# A nanobody against a Clostridium DUF370 protein

The binder covers a patch of the DUF370 domain-containing protein from Clostridium where a positively charged helix, nonpolar strand residues and neighbouring loops lie together.

Target sequence: MSKFLNIGSDNYISVNKVVVITQPSSAPIKRIIQKTKGNELIDCTKGRKMLSVIFTKDNKVILSPVNKQTLNKRLECLKNKL

The starting design is a 120-residue nanobody (VHH): QVQLVETGGGLVQAGGSLRLSCAASGNTSNIDVMGWFRQAPGKQRELVAAIDRDGSTDYADSVKGRFTISRDNTKGSVYLQMNSLKPEDTAVYYCAAYFVSRGRPATFYWGRGTQVTVSS

Here is the predicted structure of the unmutated complex.
Amino acid sequence: MSKFLNIGSDNYISVNKVVVITQPSSAPIKRIIQKTKGNELIDCTKGRKMLSVIFTKDNKVILSPVNKQTLNKRLECLKNKL
Amino acid sequence: QVQLVETGGGLVQAGGSLRLSCAASGNTSNIDVMGWFRQAPGKQRELVAAIDRDGSTDYADSVKGRFTISRDNTKGSVYLQMNSLKPEDTAVYYCAAYFVSRGRPATFYWGRGTQVTVSS
Repeated sequence: MSKFLNIGSDNYISVNKVVVITQPSSAPIKRIIQKTKGNELIDCTKGRKMLSVIFTKDNKVILSPVNKQTLNKRLECLKNKL
Repeated sequence: QVQLVETGGGLVQAGGSLRLSCAASGNTSNIDVMGWFRQAPGKQRELVAAIDRDGSTDYADSVKGRFTISRDNTKGSVYLQMNSLKPEDTAVYYCAAYFVSRGRPATFYWGRGTQVTVSS
């Protein structure tokens, strides 16, 4: 049974697909965002400030308006529930 | 297709040093960004350091001043010099590479990881 992470504004991603959550503040990470094209880049900011970047097992780069610390806390809670 | 192989992990006392190495198979001209990530038991994987083709870097706040990332663009290798190691640095360390080529989607490749254990 898959659990889902709320990444803001009613956008959800399967917990099992998340590899890492990071910030869009440095040149290497901004370069990844700029070079990711087409269907591989999923912008879930909906006009809000981009606060985190999510890398997935299926090679997606997802942009979220929720900060890294909040997403990691939510993810930890979902993985620890019975 | 492409494989990343990490070496250099092990057991070290607090205050000690380790140097991690990662080599990519295949054509190194397509590697745009390389980096090191880590995952401690029960924790989410986190970015440790990244370096792009132009030499720009990113470091996690917890490792700034202690860790140094470098790359050899000719070999397609990335290195992490880890100094002043703390028990909190204990984790599996993963190499990652972001490949950009014409006519194909840009792709992340991940290594299998190498264990780093820092004893107090």

Residues are numbered sequentially along each chain, not by an antibody scheme. Every structure and outcome here comes from computation, with none measured. Each candidate is built from and compared with the reference, the best design so far, which is initially the starting design.

## D52→F and D58→Q

In the binder's CDR2, D52 packs against target P28 and R31, while D58 contacts target P28 and hydrogen-bonds to S26. Under D52→F and D58→Q, the predicted interface becomes much weaker. No reliable pose emerges. Removing acidic groups near a basic helix could be responsible, as could the added bulk, but the mutations cannot be separated.

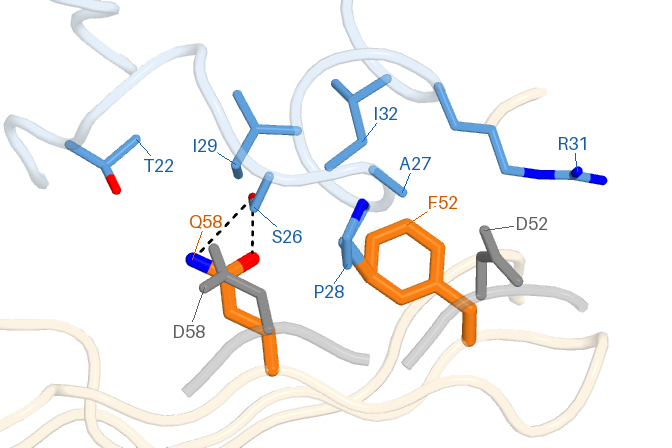
D52→F and D58→Q near target S26, P28 and R31, with old side chains gray, new ones orange and target residues blue. In every panel, a dashed line is a polar contact in that particular model; some don't hold up in repeat predictions, and the text doesn't count them.

## V33→Y and A106→H

Binder V33, in CDR1, rests on target I32, and A106, in CDR3, makes a backbone hydrogen bond to target N59. The candidate tries V33→Y with A106→H, and modelled binding drops sharply. Its placement on the target is uncertain. Both mutations put rings where small side chains sat, so crowding at either site is plausible.

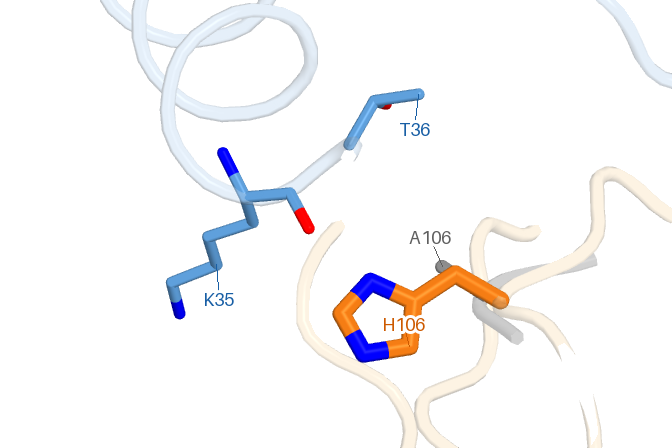
A106→H with target K35 and T36.

## T57→G and T107→Y

Binder T57 in CDR2 grazes target S26 and P28, and T107 in CDR3 brushes target N59. With T57→G and T107→Y in place, predicted binding falls steeply. The tyrosine packs on N59, but the glycine has no lasting contact. Binder D52 also leaves target P28, and binder Y98 loses its hydrogen bond to the target I32 backbone. Either mutation may have shifted the fit.

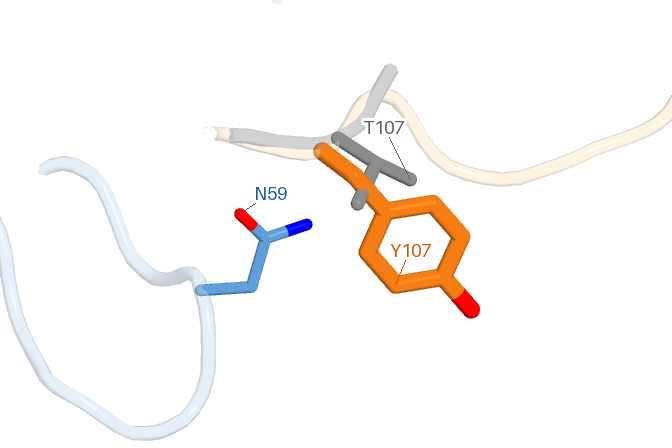
T107→Y beside target N59.

## Y98→W

Binder Y98, in CDR3, lies against target I32 and K35 and hydrogen-bonds to the I32 backbone and to both backbone and side chain of T36. Introduce Y98→W and the result is a decline in computed binding. Tryptophan keeps the packing without the hydrogen bonds, and its larger ring may fit less well against the helix.

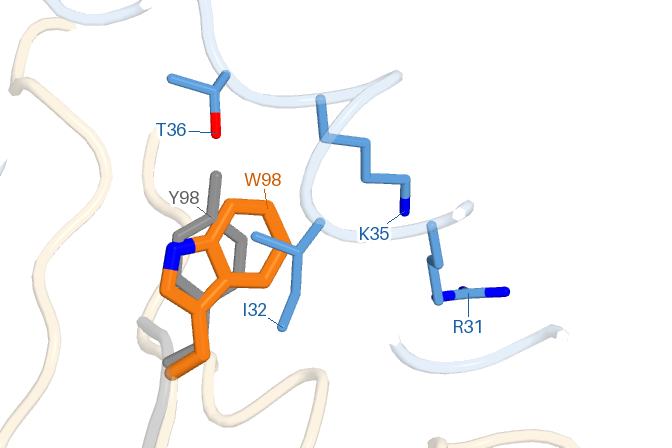
Y98→W with target R31, I32, K35 and T36.

## T57→S and F108→H

Binder T57 is peripheral, whereas F108 in CDR3 packs against target I32, F55 and V61 and bonds to N59 through its backbone. Under T57→S and F108→H, the modelled interface weakens greatly. The binder finds no dependable pose. A polar ring in that nonpolar patch is the likelier cause, though this pair alone cannot establish it.

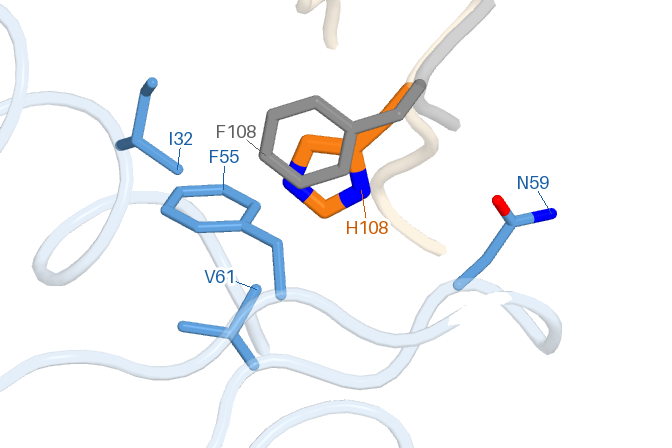
F108→H among target I32, F55, N59 and V61.

## F108→P

This candidate puts proline in place of the binder ring that covers target I32, F55 and V61. With F108→P tried, binding drops heavily in the model. No trustworthy pose remains. Proline has little reach, restricts the backbone and lacks an amide hydrogen, so it could compromise both the packing and the bond to target N59.

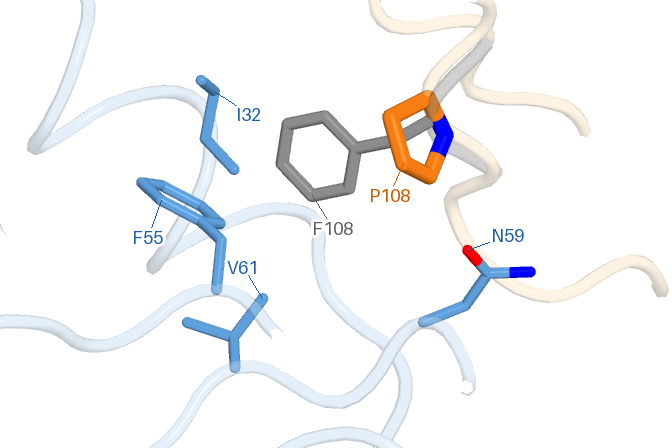
F108→P with target I32, F55, N59 and V61.

## F108→H

Histidine now replaces binder F108 against target I32, F55 and V61, with T57 left unchanged. With F108→H in place, expected binding falls far below the reference. Again the pose is unresolved, so this mutation suffices without T57→S. Burying histidine's polar nitrogens among hydrocarbon side chains is probably costly.

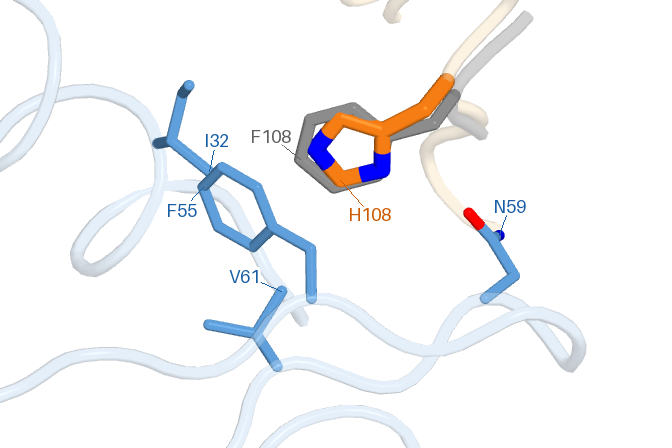
F108→H alone, near target I32, F55, N59 and V61.

## Y98→L

Leucine replaces the binder tyrosine that packs on target I32 and K35 and hydrogen-bonds to I32 and T36. Introduce Y98→L and a large decline in predicted binding follows. The packing persists, but the hydrogen bonds go. Farther away, binder Q44 loses its bond to target K79 and binder D52 leaves target P28, suggesting that a branched side chain seats the binder differently from a flat ring.

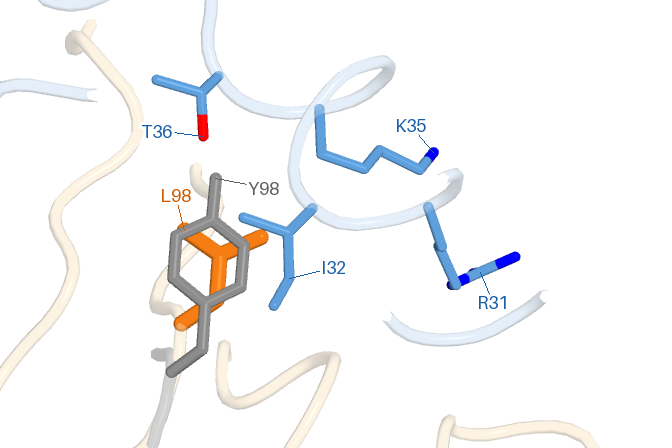
Y98→L with target R31, I32, K35 and T36.

## D32→Y

Binder D32, in CDR1, packs on target R31 and forms salt bridges with R31 and K35. Under D32→Y, the computed interface becomes weaker. Tyrosine packs only on K35, while binder D52 trades its packing on R31 for a salt bridge. That apparently does not make up for removing an acid from between these basic residues.

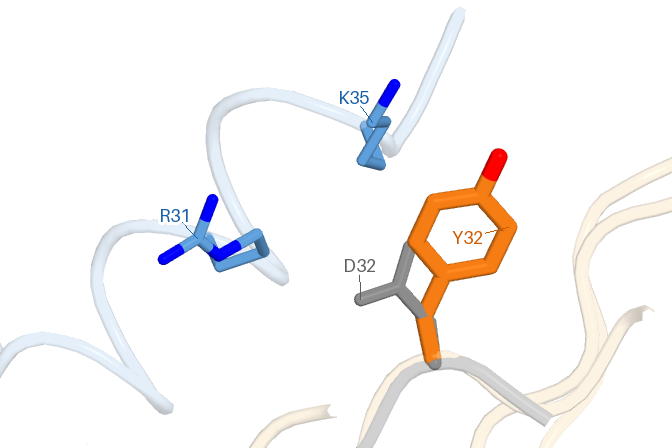
D32→Y beside target R31 and K35.

## Y98→H

Histidine takes the place of binder Y98, with its packing on target I32 and K35 and its hydrogen bonds to I32 and T36. The candidate tries Y98→H, and binding rises, according to the model. H98 retains only the packing on I32, so the contacts do not explain the gain. A compact flat ring may simply fit better, and the tyrosine's hydrogen bonds appear dispensable. This candidate becomes the reference.

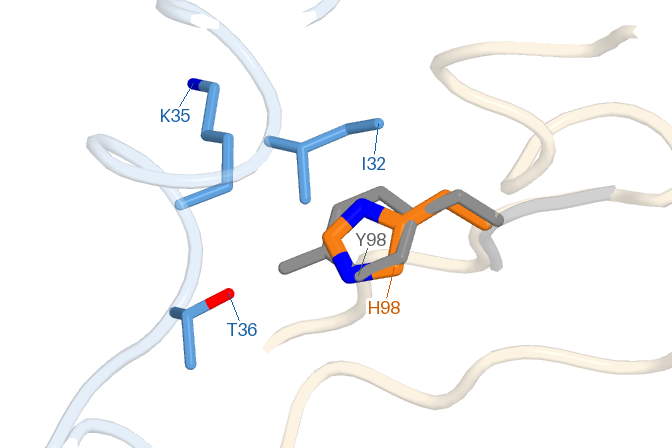
Y98→H with target I32, K35 and T36.

## D52→N

Binder D52 sits against target P28 and R31, and asparagine has nearly the same shape without the charge. With D52→N in place, predicted binding falls markedly. N52 keeps that packing, but binder D54 loses its salt bridge to R31, and binder R53 is no longer close to that like-charged residue. The negative charge at 52 probably helps hold R31 against CDR2.

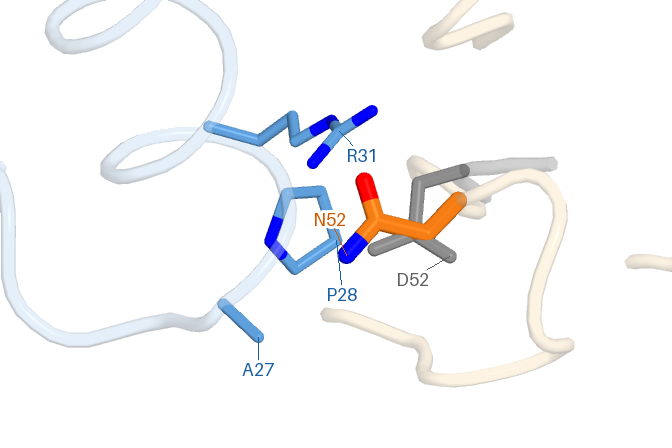
D52→N near target A27, P28 and R31.

## H98→K

Binder H98 packs on target I32, one helical turn from K35. Introduce H98→K and modelled binding suffers a severe decline. The prediction settles on no convincing pose. Lysine gives up the ring and brings a positive charge toward an already basic helix, and either could be the cause.

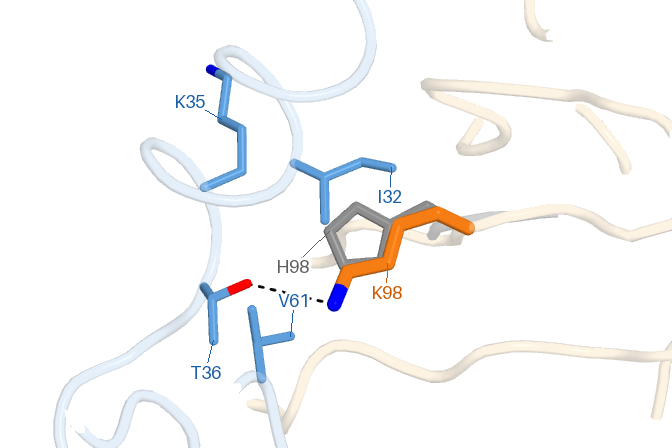
H98→K with target I32, K35, T36 and V61.

## T57→I

Binder T57 makes only glancing contact with target S26 and P28. Under T57→I, the predicted interface is neither clearly stronger nor weaker. Isoleucine just skims P28, and binder W110 picks up packing on target V20. Position 57 seems too peripheral for a more hydrophobic side chain to help, and the reference keeps threonine.

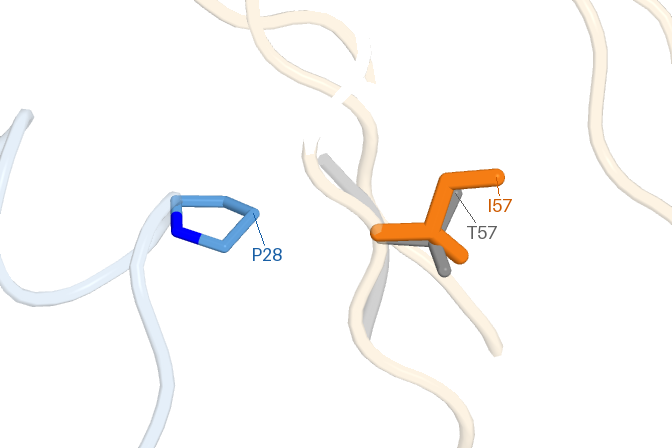
T57→I beside target P28.

## D32→E and F108→L

In the current reference, binder D32 packs on and salt-bridges to target R31, while F108 packs on target I32 and F55 and bonds through its backbone to N59. The candidate tries D32→E with F108→L, and computed binding rises.

E32 keeps its hold on R31 and also reaches K35. L108 lets go of I32 but retains F55 and N59. New packing joins binder V33 to target P28, binder H98 to target K35, and binder W110 to target V20. A longer acid and a smaller hydrophobe may let the surfaces settle together, though neither can be credited alone. Both join H98 in the new reference.

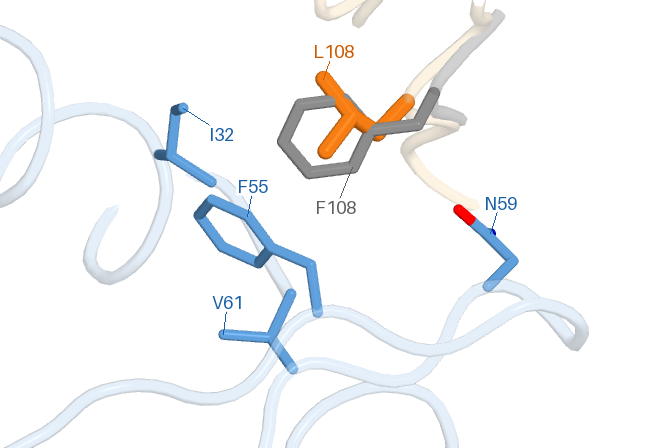
F108→L with target I32, F55, N59 and V61.

## A106→T

Binder A106 meets target N59 through a backbone hydrogen bond. With A106→T in place, expected binding falls substantially. Threonine instead hydrogen-bonds to target K37 and E40, and binder R104 also bonds to K37. Meanwhile, binder P105 leaves E40 and binder L108 loses its backbone bond to N59. The larger side chain seems to draw CDR3 away from N59, at a cost the new bonds do not repay.

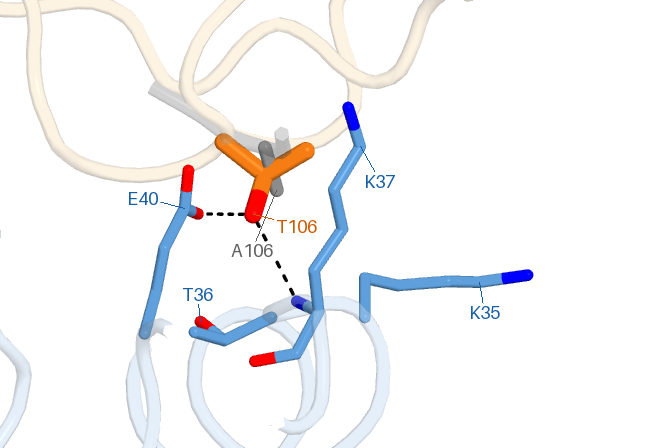
A106→T near target K35, T36, K37 and E40.

## S56→N and H98→F

Binder S56 in CDR2 lightly touches target A27 and P28, and H98 now packs on target I32 and K35. Introduce S56→N with H98→F and there is no real shift in predicted binding. N56 packs on A27 and F98 preserves the histidine's contacts, while binder E32 loses its packing on K35. This fits a preference for a modest flat ring at 98, although the mutations could offset each other. Neither is carried forward.

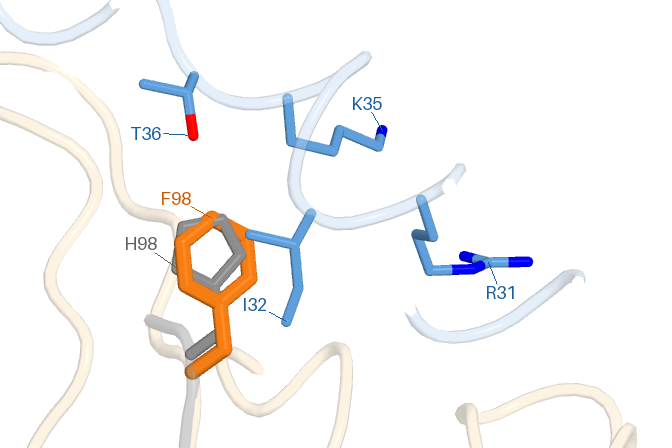
H98→F with target R31, I32, K35 and T36.

## S56→G and L108→D

Binder S56 lies at the fringe by target A27 and P28, while L108 packs on target F55 and bonds to N59 through its backbone. Under S56→G and L108→D, the modelled interface becomes far weaker. No credible pose is found. A charge against F55 is the main suspect, given the other results at 108, but glycine may also loosen CDR2.

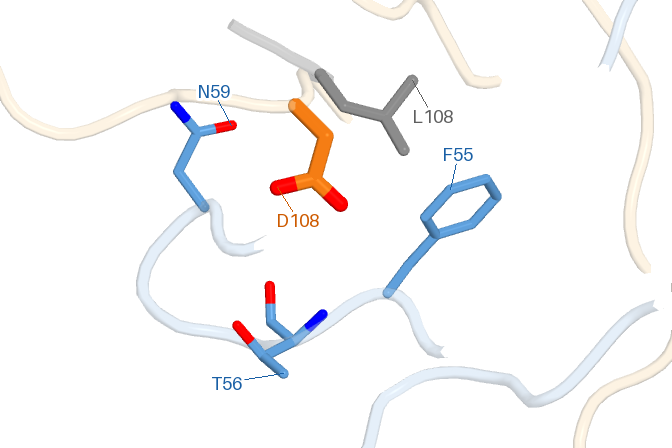
L108→D, laid onto the earlier design's pose, with target F55, T56 and N59.

## E32→P

Binder E32 packs on target R31 and K35 and salt-bridges to R31. The candidate tries E32→P, and binding drops sharply in the prediction. Proline still touches both residues, but the salt bridge is gone and binder D52 slips off target P28. As with tyrosine, the missing charge probably matters, and proline may also distort CDR1.

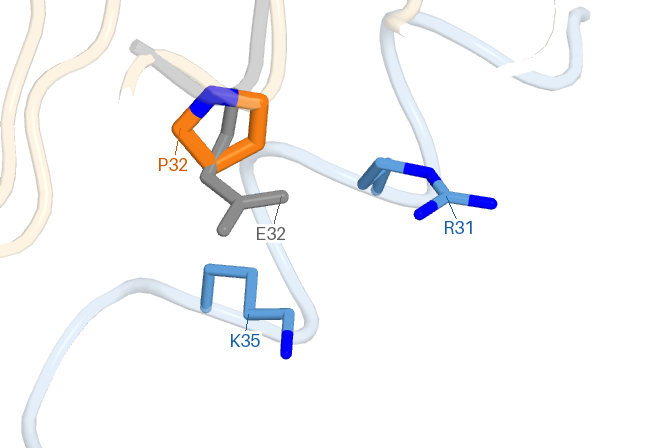
E32→P beside target R31 and K35.

## L108→H

Binder L108 rests on target F55, with its backbone bonded to N59. With L108→H in place, computed binding falls a long way. Histidine keeps the backbone bond but leaves F55, hydrogen-bonding to target N59 and the backbone of target T56. Binder H98 gains a bond to target T36 and loses its packing on K35. Added polar contacts seem a poor substitute for covering F55.

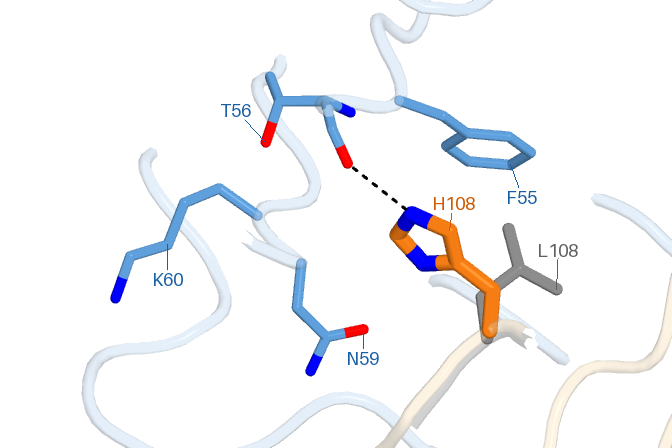
L108→H with target F55, T56, N59 and K60.

## The overall best design

The best design carries D32→E, Y98→H and F108→L. It has a confidently modelled interface and is predicted to bind far better than the starting design.

Final sequence: QVQLVETGGGLVQAGGSLRLSCAASGNTSNIEVMGWFRQAPGKQRELVAAIDRDGSTDYADSVKGRFTISRDNTKGSVYLQMNSLKPEDTAVYYCAAHFVSRGRPATLYWGRGTQVTVSS

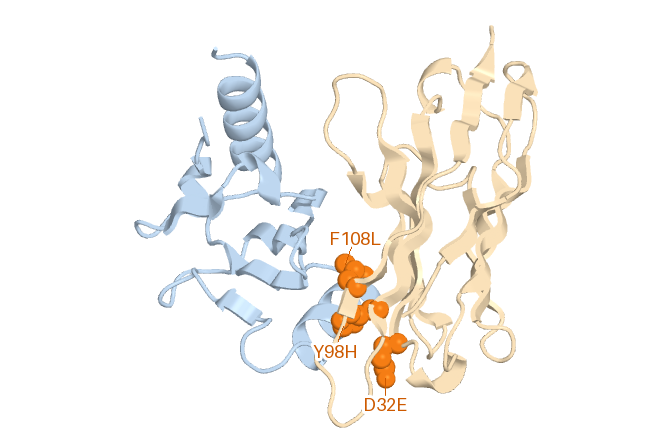
The whole final complex, with the target pale blue, the binder pale orange and side chains that differ from the start shown as orange spheres.

## What this target wants

The predictions favor acidic side chains facing the target's basic helix. Binder E32, D52 and D54 all form salt bridges with target R31 in the final model. Removing the charge at 32 or 52 lowers predicted binding, even when the shape is preserved at 52.

At binder 98, against target I32 and K35, they favor a compact flat ring: histidine, or possibly phenylalanine. Tryptophan, leucine and lysine fare worse than the rings they replace. At binder 108, they favor leucine or phenylalanine on target F55, and disfavor histidine, proline and probably aspartate. Alanine at binder 106 appears to help keep the CDR3 backbone bonded to target N59.

Around these positions, binder V33, A50 and D58 cover target P28, with D58 also bonding to S26. Framework residues F37, R45 and W110, never varied here, cover target V19 and V20, and binder Q44 bonds to target K79. Binder 56 and 57 offer no predicted gain in these candidates. Above all, the predictions favor preserving the charge pairing, nonpolar packing and CDR3 backbone bonds, and avoiding new hydrogen bonds that displace them.